Biochemist: The target is a bacterial multi-ubiquitin domain-containing protein, or possibly one domain of it.

Target sequence: MDKDKVKEIVFFIDKEQFKSTKQHLSVREILQDYAKEDPNETTLVLRKGNDLHKYTNLDEVITLENGMKFIAYHNGPTPVS

Starting minibinder sequence: SYIDEYISNLSYSESMALLFEMGLIAVRAGAPKLVDEIDKTSNYAVNIYFKGGLKIDEKFSEEDRKIIVKNLRYFLDEVLKILQ

Predicted structure:
């Protein structure tokens, strides 16, 4: 496996910087493992220039690039029990 | 000035947080040229972070700071106009 090289990729979720040694992370992984958010209550958005891209599939795989700027939006109001 | 002193004392992580916020403000305001300039500075700063072995809470070197501080001051001035 030529995946043994350690290459770090820097990305942002809101105002916080994160590093990953994986170039490919799912939407679920970014929300759950990095942002520490519940993927069912949070929507991941990528800001690329003037464009906002909303991810609707938690299993979609994102190819990370240095400096990617994500936003984690909390979905709607807290449910009434 | 007080603002210049503030910007000059920002760490890498503080500068990146500010660039992130200003970028989002510029997007929401429909200022695409400002967004482009903010994002270029953000990418430049990330490259310095990787090349320089900067710690996340370290200040930029004096040489790198010349570009970053100048651009941050300009962006802050533009964003303040938007917010008024």
């Amino acid at each position: 496996m030529d995946k043994d090289k350690v290459k770090e990729i820097v990305f942002f979720i809101d105002k916080e910087q994160f590093k990953s040694t994986k170039q490919h992370l799912s939407v679920r992984e970014i929300l759950q493992d990095y942002a520490k958010e519940d993927p069912n209550e949070t929507t991941l958005v990528l800001r690329k220039g003037n464009d906002l891209h909303k991810y609707t599939n938690l299993d979609e795989v994102i190819t990370l690039e240095n400096g990617m700027k994500f936003i984690a939006y909390h979905n709607g109001p807290t449910p009434v029990s | 000035s007080y603002i210049d002193e503030y910007i000059s004392n920002l760490s890498y992580s503080e500068s990146m947080a500010l660039l992130f916020e200003m970028g989002l403000i510029a997007v929401r305001a429909g200022a695409p040229k400002l967004v482009d300039e903010i994002d270029k500075t953000s990418n430049y700063a990330v490259n310095i972070y990787f090349k320089g072995g900067l710690k996340i809470d370290e200040k930029f070197s004096e040489e790198d700071r010349k570009i970053i501080v100048k651009n941050l001051r300009y962006f802050l001035d533009e964003v303040l106009k938007i917010l008024q």

Structural biologist: Every structure and every effect on binding here is computed, not measured.

Biochemist: What does G23A do in the binder's second helix?

Structural biologist: It is predicted to weaken binding. Glycine and alanine both only graze the target's Arg47, but their surroundings change. The binder's Val27 loses Arg47, and its Phe20 trades the target's Phe12 and Lys69 for Ile71. The lost packing may outweigh a new hydrogen bond from binder Asn43 to Lys69. The starting sequence remains the working design.

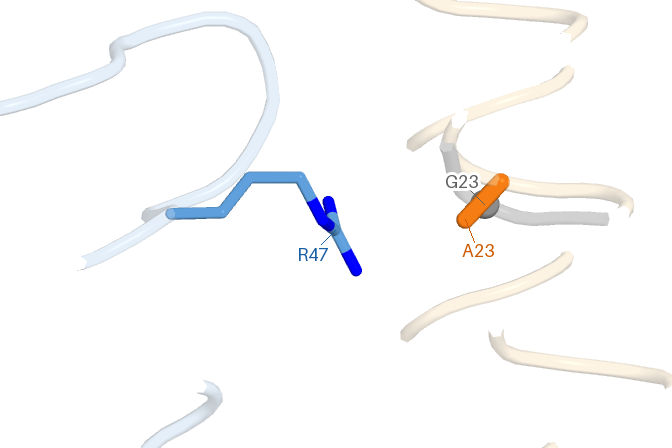
Close-up of G23A near the target's Arg47, with the old side chain gray, the new one orange and target residues blue. Only one of the repeated predictions is pictured each time, with dashes for its possible hydrogen bonds; the text counts only contacts that most of the models share.

Biochemist: What about the charge reversal K51E in the third helix?

Structural biologist: This variant is predicted to bind worse. Neither lysine nor glutamate makes lasting contact with the target, so the contacts don't explain the result. Lys51 stays.

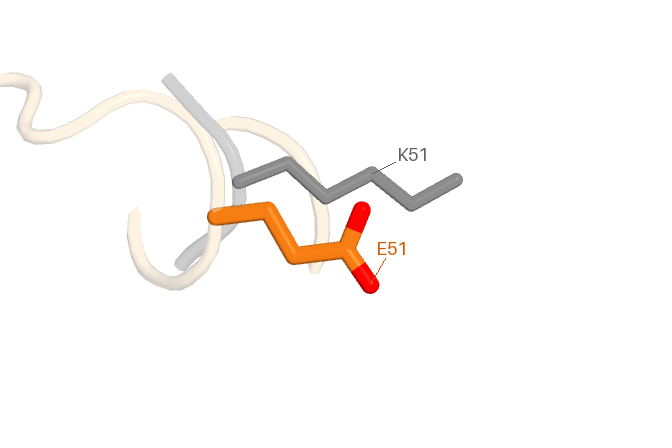
Close-up of K51E, with no target residue near enough to be drawn.

Biochemist: How does I56E fare, in a binder loop?

Structural biologist: The modelled interface improves. Ile56 rests against the target's Gln17, whereas Glu56 forms a hydrogen bond with it. A glutamine amide can donate a hydrogen bond to a carboxylate, so glutamate is probably a more suitable neighbour than a hydrocarbon side chain. I56E enters the working design.

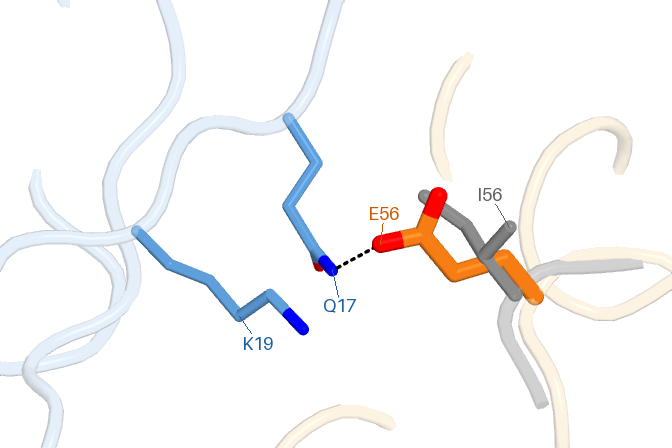
Close-up of I56E with the target's Gln17 and Lys19.

Biochemist: And M16Y, in the second helix?

Structural biologist: It is predicted to weaken binding greatly. Met16 lies against Phe12, on a target strand. Tyrosine keeps that contact and reaches the target's Lys15, but the binder's Phe20 loses Phe12 and Lys69, and its Leu24 loses Ile71.

Polar contacts appear elsewhere: a salt bridge from binder Glu21 to Lys15, and hydrogen bonds from binder Asn43 to Lys69 and binder Tyr49 to Gln17. They seem not to compensate. My inference is that flexible methionine fits where a broad, rigid ring disturbs the neighbouring packing. Met16 is kept.

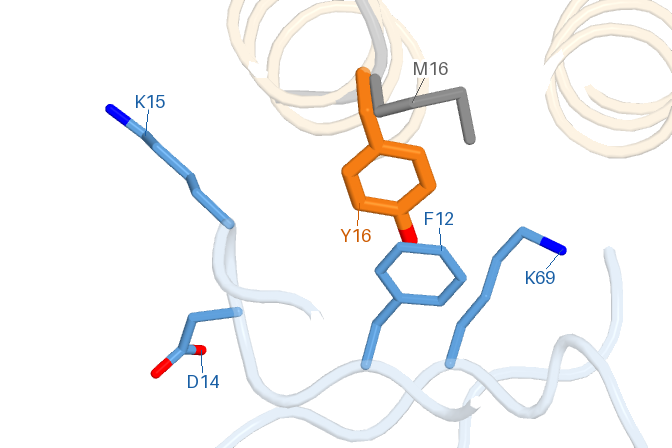
Close-up of M16Y with the target's Phe12, Asp14, Lys15 and Lys69.

Biochemist: What happens with F50L, in the third helix?

Structural biologist: The variant is predicted to bind better. In the working design, the binder's Phe50 leans on the target's Glu8, while leucine settles against Val10 and Asn66. An aliphatic side chain is a natural partner for valine, and the smaller residue may fit this spot more comfortably. F50L is carried forward alongside I56E.

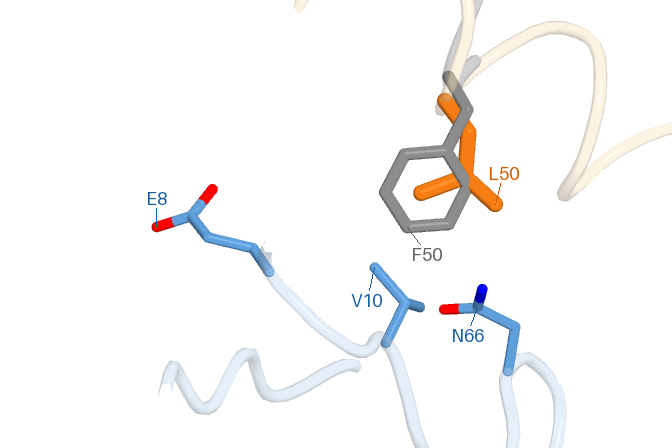
Close-up of F50L with the target's Glu8, Val10 and Asn66.

Biochemist: D39E lengthens an acidic side chain in the same helix. What is the effect?

Structural biologist: The modelled interface deteriorates sharply. Asp39 forms a salt bridge with the target's Arg47, but Glu39 loses it and merely brushes Gly49. Arg47 instead forms a hydrogen bond with the backbone of binder Phe20, and binder Val27 gains the target's Leu52. The charge is unchanged, so the extra methylene probably leaves the carboxylate badly placed for the arginine. The working design retains Asp39.

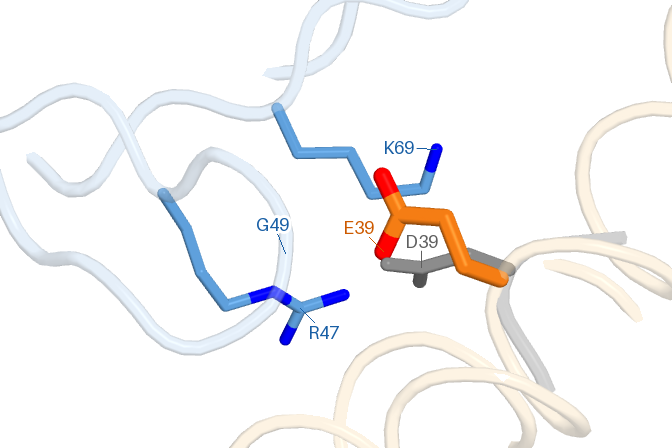
Close-up of D39E with the target's Arg47, Gly49 and Lys69.

Biochemist: What does L24Y do, in the second helix?

Structural biologist: Predicted binding is about the same. Leu24 sits against the target's Ile71. Tyrosine preserves that contact, extends to Leu52 and forms a hydrogen bond with Tyr73, while binder Val27 picks up the target's Asn50. There appears to be room for a ring, but the added contacts bring no clear benefit. Leu24 stays.

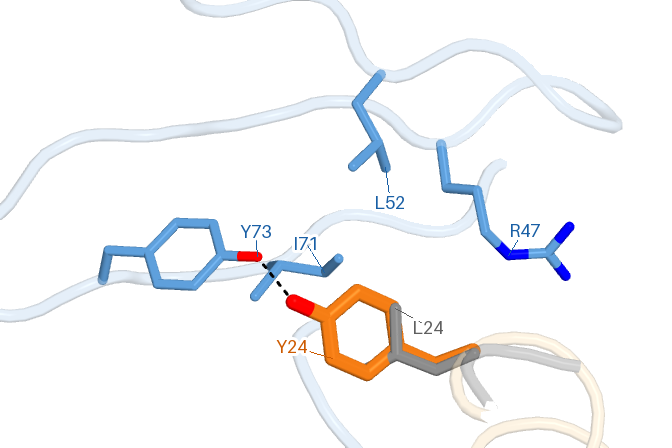
Close-up of L24Y with the target's Arg47, Leu52, Ile71 and Tyr73.

Biochemist: And A17S, earlier in that helix?

Structural biologist: It makes little difference to predicted binding. Alanine and serine both lie against Lys15, in a target loop. Serine is nearly as small, and its hydroxyl finds no hydrogen bond with the target, which may be why little changes. The substitution is not adopted.

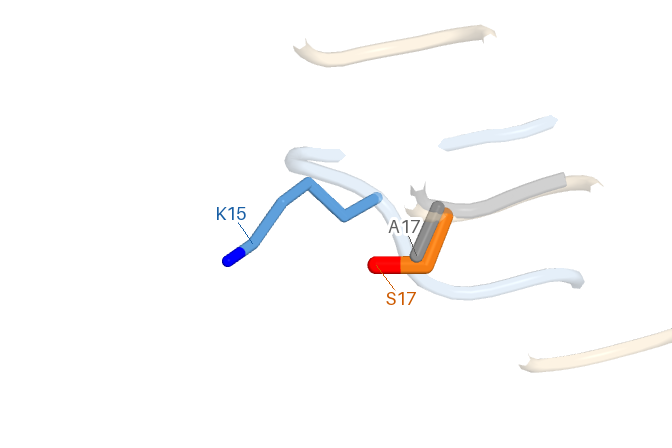
Close-up of A17S with the target's Lys15.

Biochemist: How does Y12T turn out, also in the second helix?

Structural biologist: This variant is predicted to bind far worse. The binder's Tyr12 both lies against the target's Gln17 and forms a hydrogen bond with it. Threonine has a hydroxyl too, but is presumably too short to reach, and holds no stable contact with the target. Binder Tyr49 takes up both kinds of interaction with Gln17, apparently without making up the loss. Tyr12 remains.

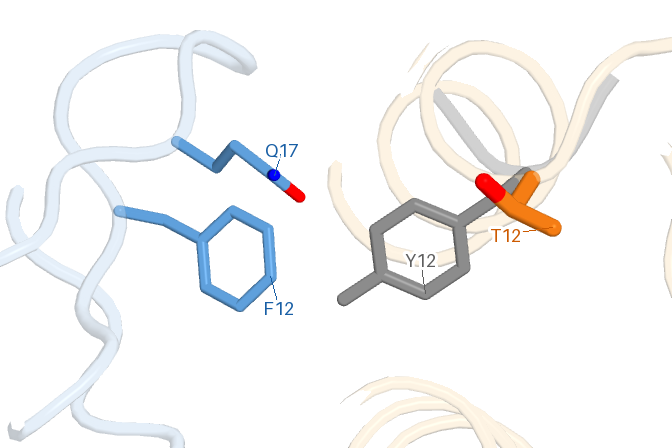
Close-up of Y12T with the target's Phe12 and Gln17.

Biochemist: What about N43L, in the third helix?

Structural biologist: The modelled interface is neither clearly better nor worse. Asn43 only skims the target's Lys69, and leucine only skims Asn66, although binder Val46 gains contact with the target's Val10. A hydrophobic side chain seems to find little to cover from here. The working design is unchanged.

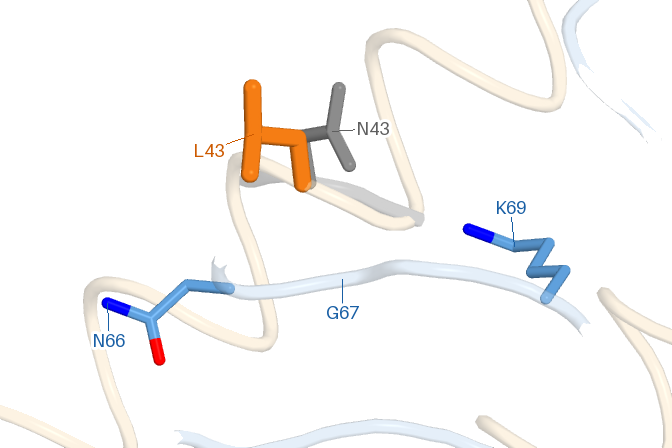
Close-up of N43L with the target's Asn66, Gly67 and Lys69.

Biochemist: What comes of F75D, in the fourth helix?

Structural biologist: Predicted binding holds roughly level. Neither residue engages the target, though the binder's Phe20 loses contact with Lys69. Replacing an aromatic ring with a charge could affect the binder's own stability, which this result doesn't settle. Phe75 is kept.

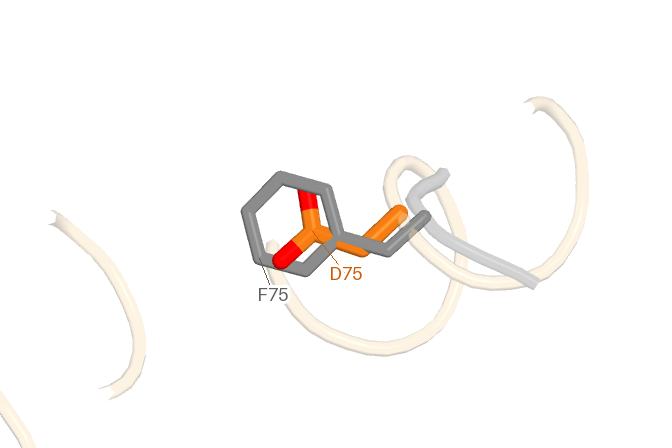
Close-up of F75D, with no target residue close enough to be shown.

Biochemist: And P32S, at the start of the third helix?

Structural biologist: There is no appreciable change in predicted binding. Proline and serine each make only glancing contact with Asn50, in a target loop, so the interface probably depends little on proline's rigidity. Pro32 stays.

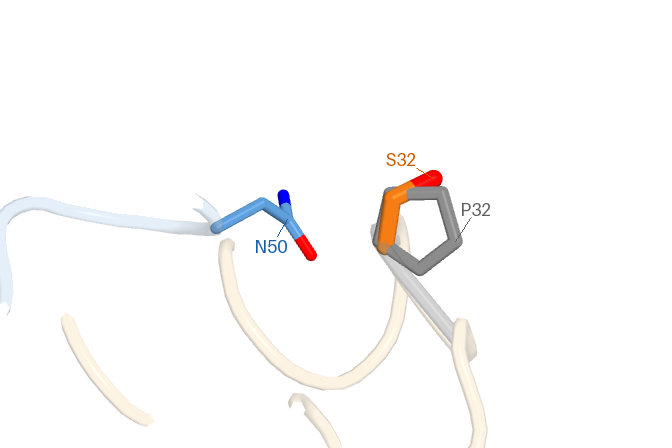
Close-up of P32S with the target's Asn50.

Biochemist: N43E places an acid near the target's Lys69. What happens?

Structural biologist: The variant is predicted to bind about as well as the working design. The faint contact between Asn43 and Lys69 disappears, and glutamate forms no salt bridge in its place. Together with the leucine result, this suggests a peripheral position that accepts quite different chemistries. Asn43 is retained.

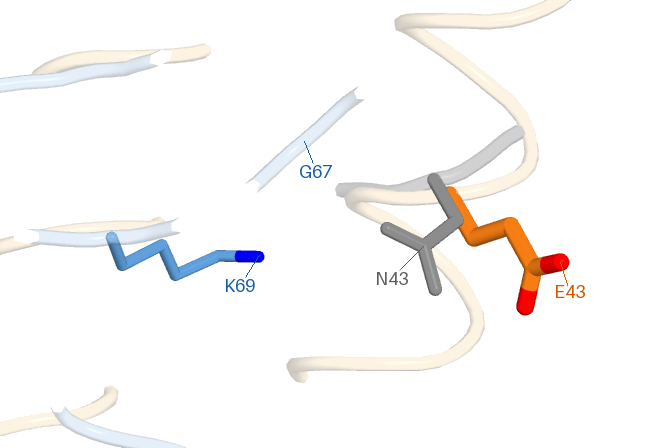
Close-up of N43E with the target's Gly67 and Lys69.

Biochemist: What does A17D do, next to the target's Lys15?

Structural biologist: It is predicted to weaken binding. Aspartate lies against Lys15 as alanine does, without forming a salt bridge, so the contacts offer no direct explanation. Since serine is tolerated, the cost may come from confining a charge without a partner, or from aspartate's poor fit within helices. Ala17 stays.

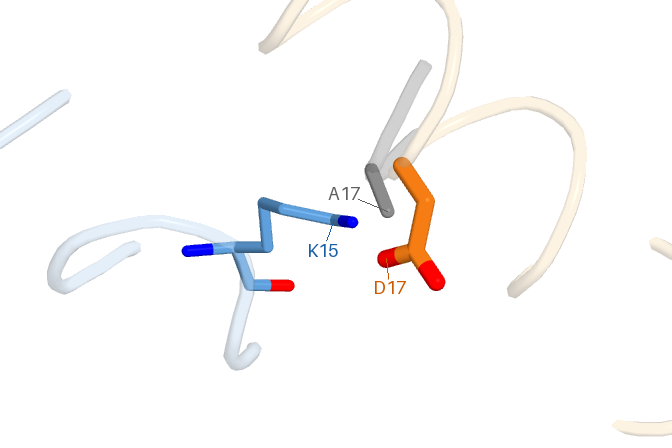
Close-up of A17D with the target's Lys15.

Biochemist: And Y12F, which removes the tyrosine's hydroxyl?

Structural biologist: The modelled interface deteriorates greatly. The hydrogen bond to the target's Gln17 is gone, and the ring now hardly meets that residue. Binder Glu56 gains a salt bridge with the target's Lys19, which doesn't rescue the variant. Threonine offers a hydroxyl without the ring and phenylalanine the ring without a hydroxyl, so I infer that this position needs both reach and hydrogen bonding. The working design keeps Tyr12.

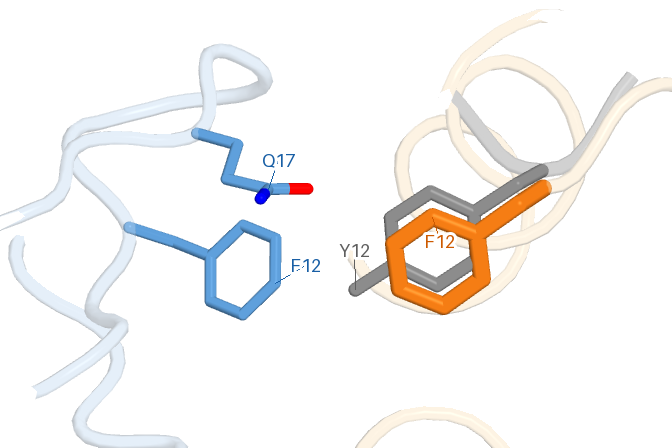
Close-up of Y12F with the target's Phe12 and Gln17.

Biochemist: How does A31Q fare, in the loop between the second and third helices?

Structural biologist: Predicted binding is essentially unchanged. Ala31 lightly touches the target's Asn50, and glutamine finds no consistent partner, as might be expected at the rim of an interface. The salt bridge between binder Glu56 and target Lys19 appears here too, with no evident gain. The substitution is left out.

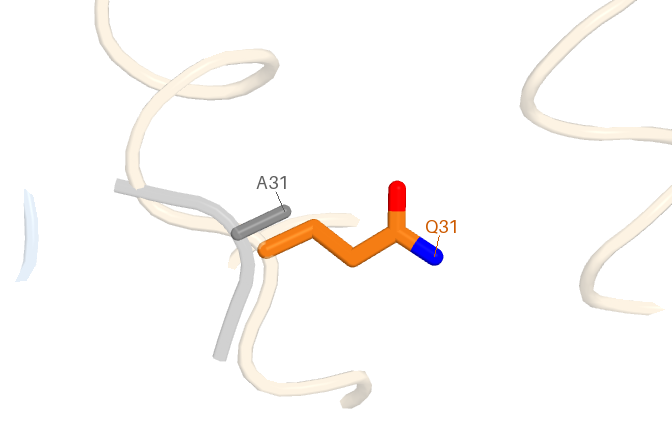
Close-up of A31Q, with no target residue within drawing range.

Biochemist: What does G23A do now that the working design contains Glu56 and Leu50?

Structural biologist: It leaves predicted binding about where it is. Both residues again just graze the target's Arg47. Binder Phe20 loses Lys69, while binder Asn43 forms a hydrogen bond with that lysine, Asp39 forms one with the backbone of the target's Gly49, and Glu56 pairs with Lys19.

Unlike in the starting design, binder Val27 doesn't lose Arg47, which might help explain the milder result. The methyl group's effect seems to depend on its surroundings, but it helps in neither setting, so Gly23 stays.

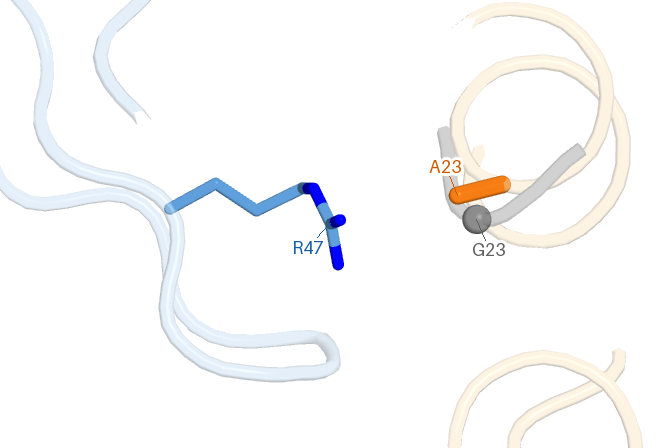
Close-up of G23A with the target's Arg47.

Biochemist: Which design is best overall?

Structural biologist: The one carrying I56E and F50L. It is predicted to bind far better than the starting design, and its interface is modelled with confidence.

Final sequence: SYIDEYISNLSYSESMALLFEMGLIAVRAGAPKLVDEIDKTSNYAVNIYLKGGLKEDEKFSEEDRKIIVKNLRYFLDEVLKILQ

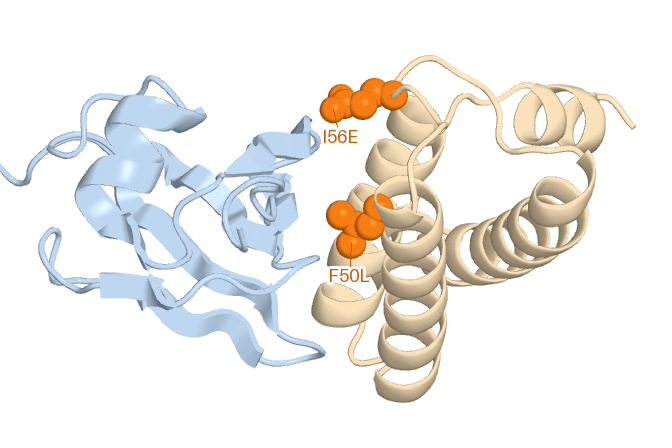
The whole final complex, with the target pale blue, the binder pale orange and the side chains changed by F50L and I56E as orange spheres.

Biochemist: What does this target want from a binder?

Structural biologist: The predictions favor hydrophobic packing across the target's strands, held by precisely placed polar groups. On the polar side, they favor tyrosine at binder position 12 and glutamate at 56, both hydrogen bonded to the target's Gln17, and aspartate at 39 to pair with Arg47.

For packing, they favor flexible methionine at 16 against the target's Phe12, leucine at 50 against Val10 and Asn66, and a small, uncharged residue at 17 beside Lys15. Leucine or tyrosine at 24 covers Ile71.

The binder's Phe20, Val27, Val35, Ser42, Val46 and Tyr49 also line the modelled interface, but no variant tests their requirements. Positions 31, 32 and 43 look tolerant, with nothing gained from the substitutions tried.

The predictions argue against removing the ring or hydroxyl at 12, lengthening the acid at 39, and introducing tyrosine at 16, aspartate at 17 or glutamate at 51. Alanine at 23 is neutral at best. Throughout, preserving the fit of the central side chains appears to matter more than collecting extra contacts.